# Editing a nanobody against a polyketide cyclase

Target, polyketide cyclase: MPVMQSRIIHLSVEKPWAEVYDFAANPGNMPRWAAGLAGGLEADGEDWIAKGGPLGEVRVNFAPHNEFGVIDHVVTLPDGLKVYNALRVTPNGSGTEVSFTLLRLEGMTDEDFEQDASAITADLEMLKSLLEAD

Starting nanobody, numbered sequentially: EVQLVESGGRLVRTGGSLRLSCAASGRLFRHTVTGWFRQAPGKEREVVAAIARSNDKTWHADFVKGRFTISRDNAKNTVYLQMNSLKPEDTAVYYCAAVEYPPHSLYYPAYWGQGTQVTVSS

Folding the sequences together gives this model.
Amino acid sequence: MPVMQSRIIHLSVEKPWAEVYDFAANPGNMPRWAAGLAGGLEADGEDWIAKGGPLGEVRVNFAPHNEFGVIDHVVTLPDGLKVYNALRVTPNGSGTEVSFTLLRLEGMTDEDFEQDASAITADLEMLKSLLEAD
Amino acid sequence: EVQLVESGGRLVRTGGSLRLSCAASGRLFRHTVTGWFRQAPGKEREVVAAIARSNDKTWHADFVKGRFTISRDNAKNTVYLQMNSLKPEDTAVYYCAAVEYPPHSLYYPAYWGQGTQVTVSS
């Protein structure tokens, strides 16, 4: 598989790293800021189950708790495709930098790629808003 | 932009067969699942069967096991539900639905057809 086109989507949150990590790394909080998970996540052993709309099951496996800000997760789509989502938080002075590495998978059009990028951007902006609202 | 149009619903007698079609207009994402739901009067809508666009993986509800088969024709952008050994309990409006699964976003939009009536008489 060739090296794919990539884009790093990122923003700064004006909250301490530990606070941002504790909130964002908790799968129970993810439906509050990731729009596609508004229907919730349910634990199933070491995985989490998301409603994939009315048709099919979406499984999510999260990186375990760590000290390095890794909130990476593998999503298994109903057709069995596994997608690696690289979500990271790192210190930025008294605040936190949040980043997501978006990869352009084979067969994605420019429109598909930009739509993914826009959705992720909106999710990270919601995360920022929730954390900064106190 | 994506529209789903069901066809093929009609009156049939018990034990009969019927094939429903769901044609998609517009482009569906590669990792889309398309399927059939049904809703009888006074009952909740329920999943009947589904098929993945990318690899033909299929799902069927237990209550249709062995009687209904979902399939796909990529050239016509159409999904079919072959219904055999029909019973009066199968009487319902049958809806086609499609859900797109973009690879990185957790947003999974769904599209619905308007439905086609299947009536099974004794």

All structures and binding outcomes here are computational predictions, and none was measured.

## Variant 1

Changing nanobody serine 54 to proline and tyrosine 101 to lysine sharply decreased predicted affinity. Ser54 had hydrogen-bonded to target Asp79, while Tyr101 lay against target Val58, Leu77 and Pro78. The variant could not be placed reliably, so blaming the lost hydroxyl or the charge on a nonpolar patch is only inference.

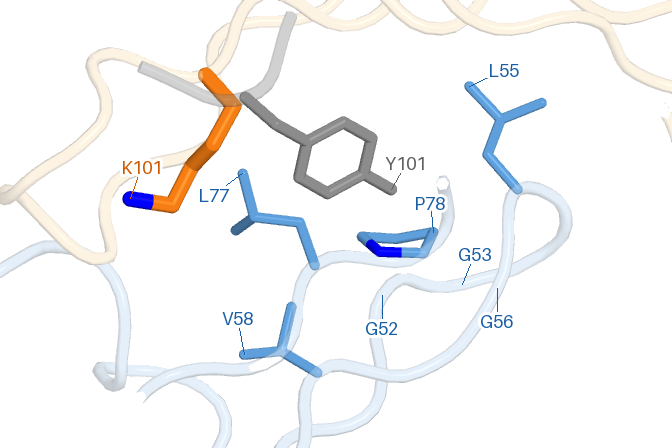
Tyrosine 101 to lysine near target Val58, Leu77 and Pro78, with the old side chain gray, the new orange and the target blue. Only one of the repeated predictions is pictured each time, with dashes for its possible hydrogen bonds; the text counts only contacts that most of the models share.

## Variant 2

Tyrosine 101 to phenylalanine with proline 102 to leucine left computed binding about level, and neither was kept. Phe101 retained the packing on target Val58, Leu77 and Pro78 but lost the hydrogen bonds to the Gly52 and Leu55 backbone. Leu102 reached target Gln115, possibly offsetting that loss.

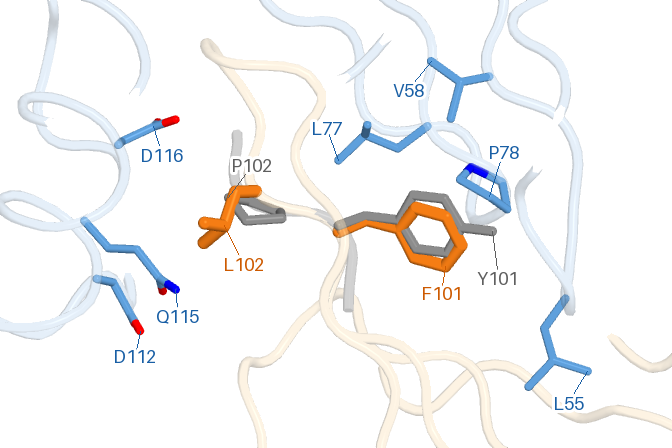
Tyrosine 101 to phenylalanine and proline 102 to leucine, with target Leu77 and Gln115.

## Variant 3

With valine 33 to tyrosine and histidine 104 to lysine, the nanobody was predicted to bind far more weakly. Val33 had touched target Leu55, and His104 had nestled among target Val83, Phe100, Leu102 and Asp116. No dependable model of the complex emerged to explain the drop.

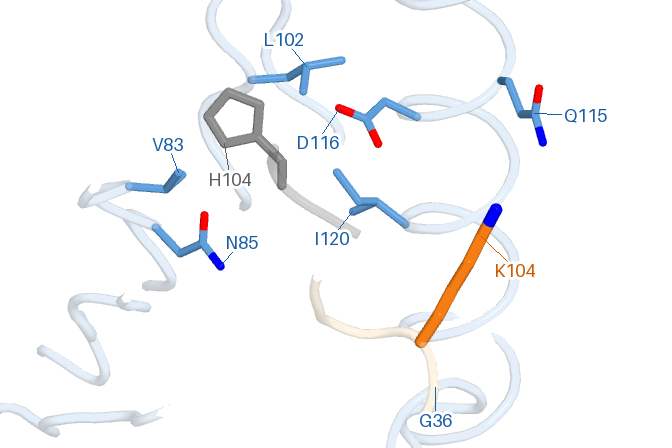
Histidine 104 to lysine, overlaid on the earlier pose near target Val83 and Asp116.

## Variant 4

Arginine 30 to isoleucine with proline 102 to leucine increased predicted affinity, and this became the working design. Pro102 had only grazed target Asp116, whereas Leu102 packed against target Gln115. Ile30, replacing an arginine with no lasting contact, merely brushed target Glu106, but neighboring Arg27 and Phe29 gained contacts with target Thr109 and Met108. Neither edit can take sole credit.

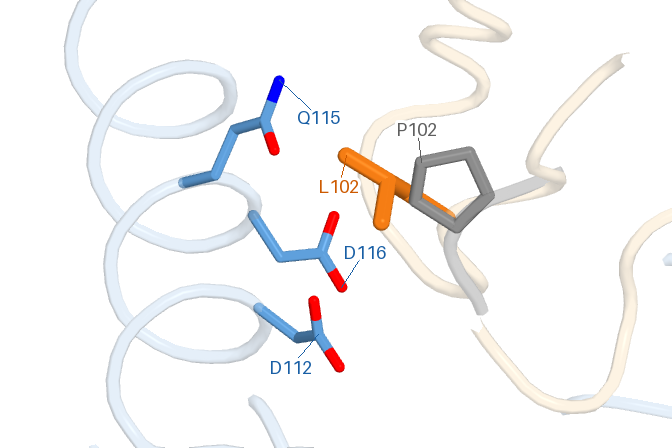
Proline 102 to leucine beside target Gln115 and Asp116.

## Variant 5

Valine 99 to threonine and histidine 104 to arginine sent computed binding down. The more polar Thr99 loosened the packing on target Pro54 and Leu55. Arg104 stayed in the histidine's site but lost its hydrogen bonds to target Asn85, perhaps because the longer side chain fitted poorly.

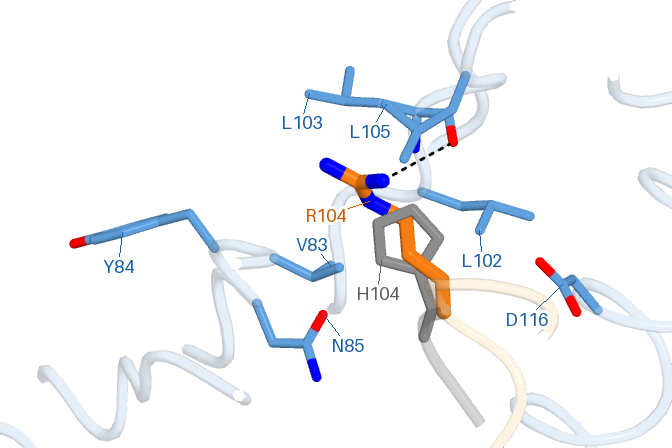
Histidine 104 to arginine near target Asn85 and Leu103.

## Variant 6

Histidine 31 to valine plus histidine 104 to tryptophan was far inferior by the score. Val31 could not keep the hydrogen bond to target Asp79. The bulky Trp104 left target Asn85 and Leu103 for Met30, Trp33 and Asp123, and these new contacts apparently did not compensate.

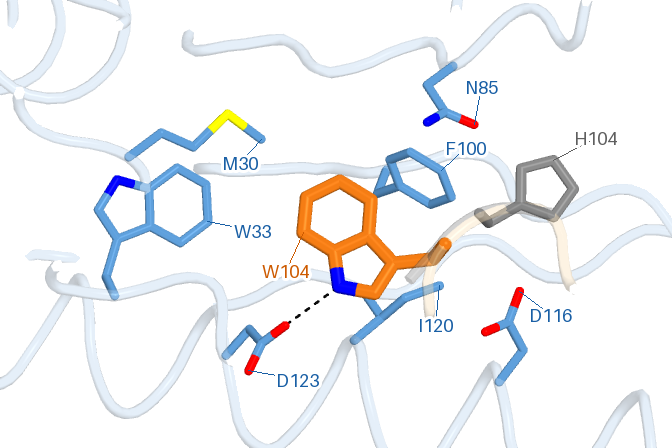
Histidine 104 to tryptophan among target Met30, Trp33 and Asp123.

## Variant 7

Tryptophan 59 to methionine and histidine 104 to glutamate hardly changed predicted affinity and were not adopted. Met59 lost touch with target Pro78. Glu104 sat near the like-charged target Asp116, yet kept packing on target Phe100 and Leu102 and bonding to the Leu103 backbone. A new backbone hydrogen bond from nanobody Pro103 to target Asn85 may have helped balance the costs.

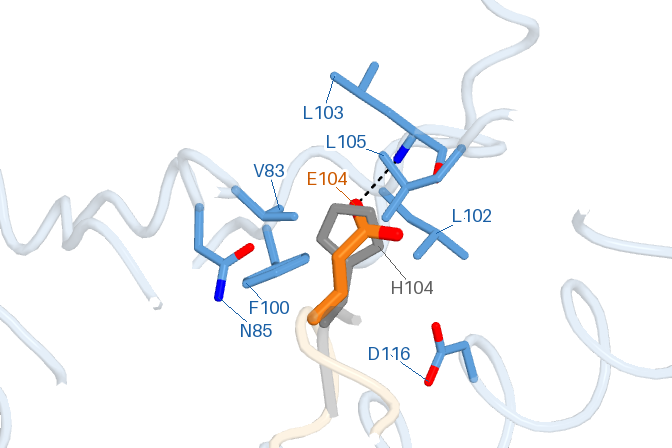
Histidine 104 to glutamate near target Leu103 and Asp116.

## Variant 8

Arginine 27 to histidine with tyrosine 101 to leucine was predicted to destabilize the complex greatly. His27 traded a salt bridge with target Asp112 for a hydrogen bond to the Gly107 backbone. Leu101 touched only target Leu55, giving up the aromatic ring's broad packing and the tyrosine's hydrogen bonds.

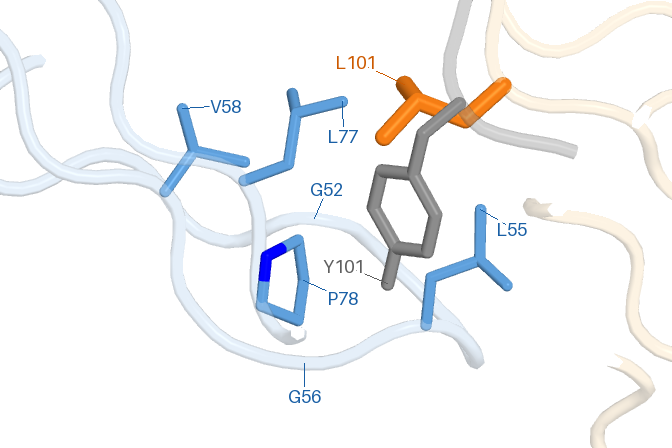
Tyrosine 101 to leucine near target Leu55, Val58 and Leu77.

## Variant 9

After valine 33 to isoleucine and tyrosine 107 to alanine, computed binding went up, and both edits joined the working design. One carbon larger than valine, Ile33 kept its contact with target Leu55 and also reached Pro78 and Asp79, plausibly filling a gap. Tyr107 had only skimmed the target, so trimming it sacrificed little. Nanobody Pro103 also gained a backbone hydrogen bond to target Asn85.

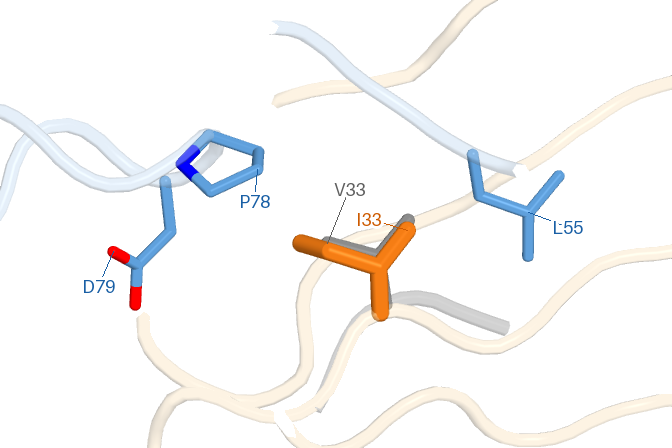
Valine 33 to isoleucine beside target Leu55, Pro78 and Asp79.

## Variant 10

Histidine 31 to phenylalanine and histidine 104 to asparagine decreased predicted affinity steeply. Phe31 found target Leu77 and Leu105 but forfeited the Asp79 hydrogen bond. Asn104 kept many of the histidine's contacts, though not its bond to the target Leu103 backbone. Either polar loss could have mattered.

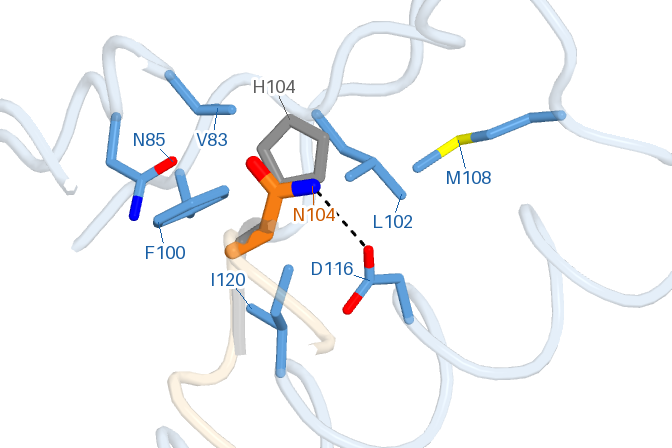
Histidine 104 to asparagine near target Asn85, Phe100 and Asp116.

## Variant 11

The variant with glycine 35 to glutamate and leucine 106 to threonine was predicted to bind more weakly. Leu106 had covered target Leu37, Val58 and Val75, of which the smaller threonine reached only Val75. Glu35 met target Pro54 and may have displaced nanobody Phe37, which lost contact with target Pro54 and Leu55.

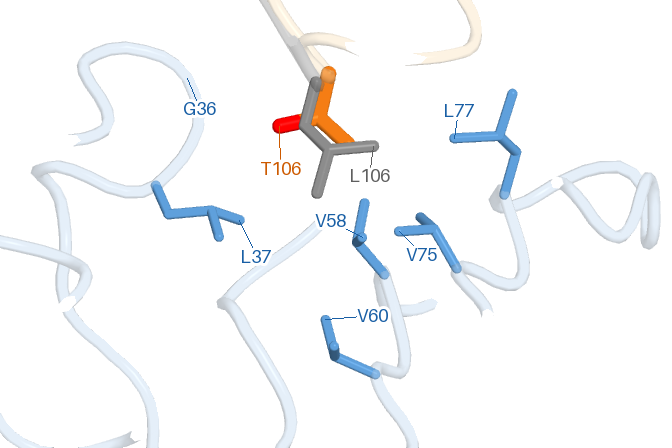
Leucine 106 to threonine near target Leu37, Val58 and Val75.

## Variant 12

Lysine 57 to glutamine with tyrosine 108 to glutamine was about equal by the score, so the working design stood. Gln57 largely withdrew from target Asp79. Gln108 lost the ring's packing along target Gly52 to Pro54, and the hydrogen bond moved from the Gly52 backbone to that of Gly53. Both positions seemed tolerant.

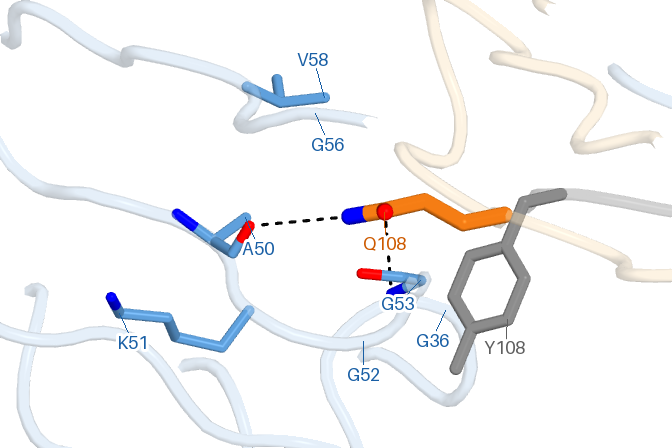
Tyrosine 108 to glutamine beside target Gly52 and Gly53.

## Variant 13

Returning leucine 102 to proline while changing alanine 107 to arginine drove computed binding far down. Pro102 gave up the packing on target Gln115 and Asp116. Where alanine had made little contact, Arg107 formed a salt bridge with target Asp123, showing that an attractive new charge pair need not improve the whole design.

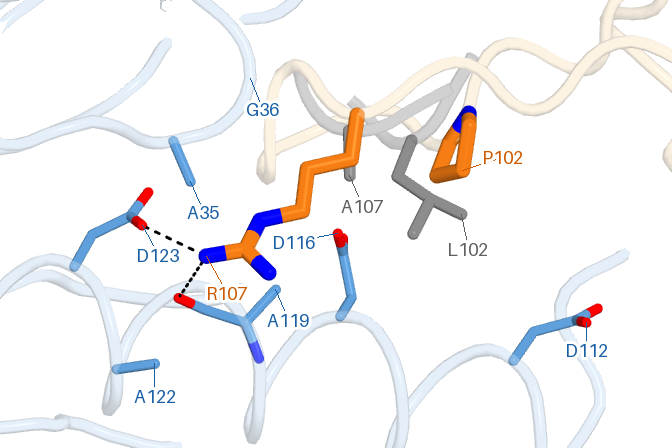
Leucine 102 to proline and alanine 107 to arginine, with target Asp116 and Asp123.

## Variant 14

Alanine 50 to phenylalanine and serine 105 to histidine were predicted to destabilize the complex severely. Phe50 added packing on target Leu55. His105, however, lost the serine's hydrogen bonds to target Asp116 and its contact with Ile120, suggesting little room for a ring against that helix.

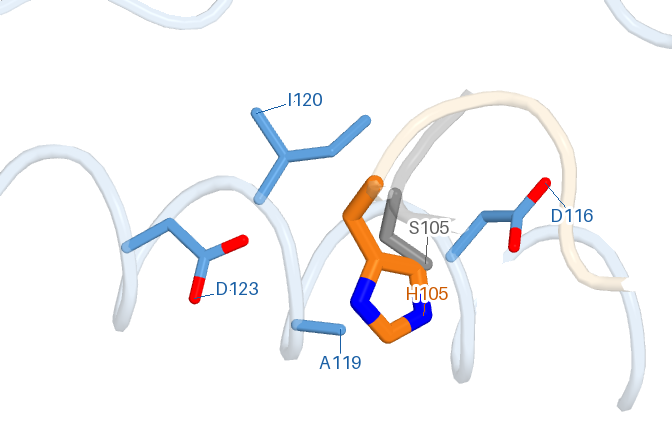
Serine 105 to histidine near target Asp116, Ala119 and Ile120.

## Variant 15

Serine 54 to arginine with asparagine 55 to aspartate was inferior by the score. Both original residues had hydrogen-bonded to target Asp79. Arg54 made a salt bridge to it, but Asp55 lost the bond to its backbone, probably because aspartate lacks the amide donor and carries a repelling charge.

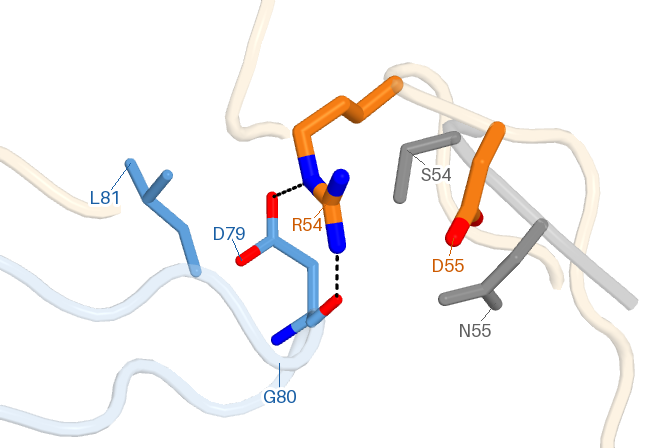
Serine 54 to arginine and asparagine 55 to aspartate around target Asp79.

## Variant 16

With tyrosine 101 to leucine and leucine 102 to asparagine, predicted affinity decreased. Leu101 still touched target Leu77 and Pro78 but lost Leu55 and Val58. Asn102 exchanged packing against the target helix for a hydrogen bond to its Asp116, apparently without making up the difference.

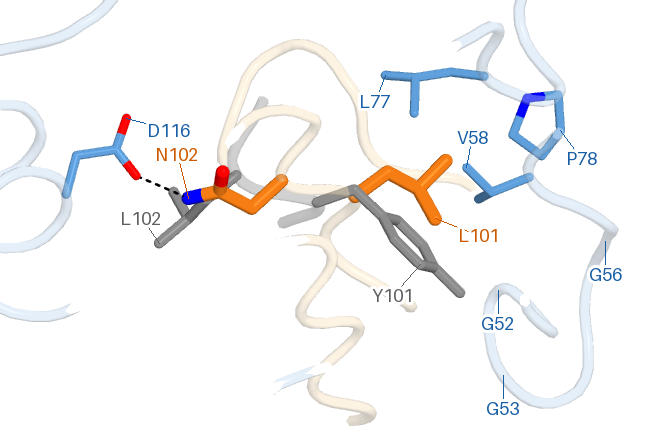
Tyrosine 101 to leucine and leucine 102 to asparagine, with target Val58, Leu77 and Asp116.

## What this target wants

The best design was variant 9, predicted to bind far more tightly than the start. It carried arginine 30 to isoleucine, valine 33 to isoleucine, proline 102 to leucine and tyrosine 107 to alanine.

Final sequence: EVQLVESGGRLVRTGGSLRLSCAASGRLFIHTITGWFRQAPGKEREVVAAIARSNDKTWHADFVKGRFTISRDNAKNTVYLQMNSLKPEDTAVYYCAAVEYLPHSLAYPAYWGQGTQVTVSS

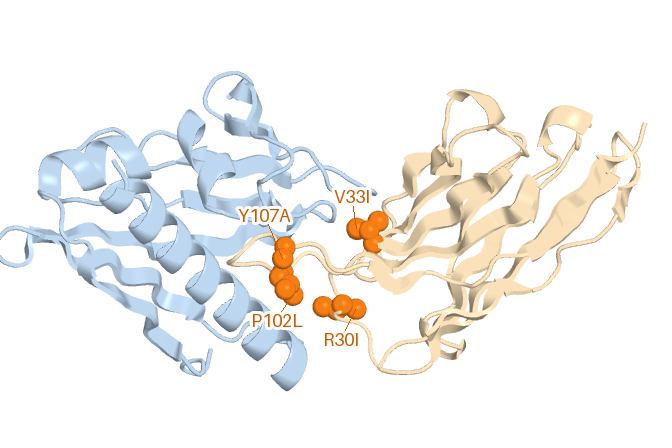
The final complex, with the target pale blue, the nanobody pale orange and the edited side chains as orange spheres.

Because edits came in pairs, preferences at single positions are inferences. In CDR3, the predictions favor an aromatic residue at 101 over target Val58, Leu77 and Pro78, leucine at 102 against target Gln115, a small hydrogen-bonding serine at 105 beside target Asp116, and leucine at 106 on the nonpolar patch around target Val75. Histidine at 104 combines packing with hydrogen bonding, and among its replacements only glutamate appeared in a variant that held level.

Elsewhere, they favor hydrogen-bond donors at 31, 54 and 55 around target Asp79, and nonpolar Ile33, Phe37 and Val99 against target Leu55. Positions 57, 59 and 108 look more forgiving, and alanine suffices at 107.

The predictions argue against positive or bulky replacements at 104, a ring at 105, nonaromatic residues at 101, and trading the hydrogen bonds to target Asp79 for hydrophobic contact or a nearby negative charge.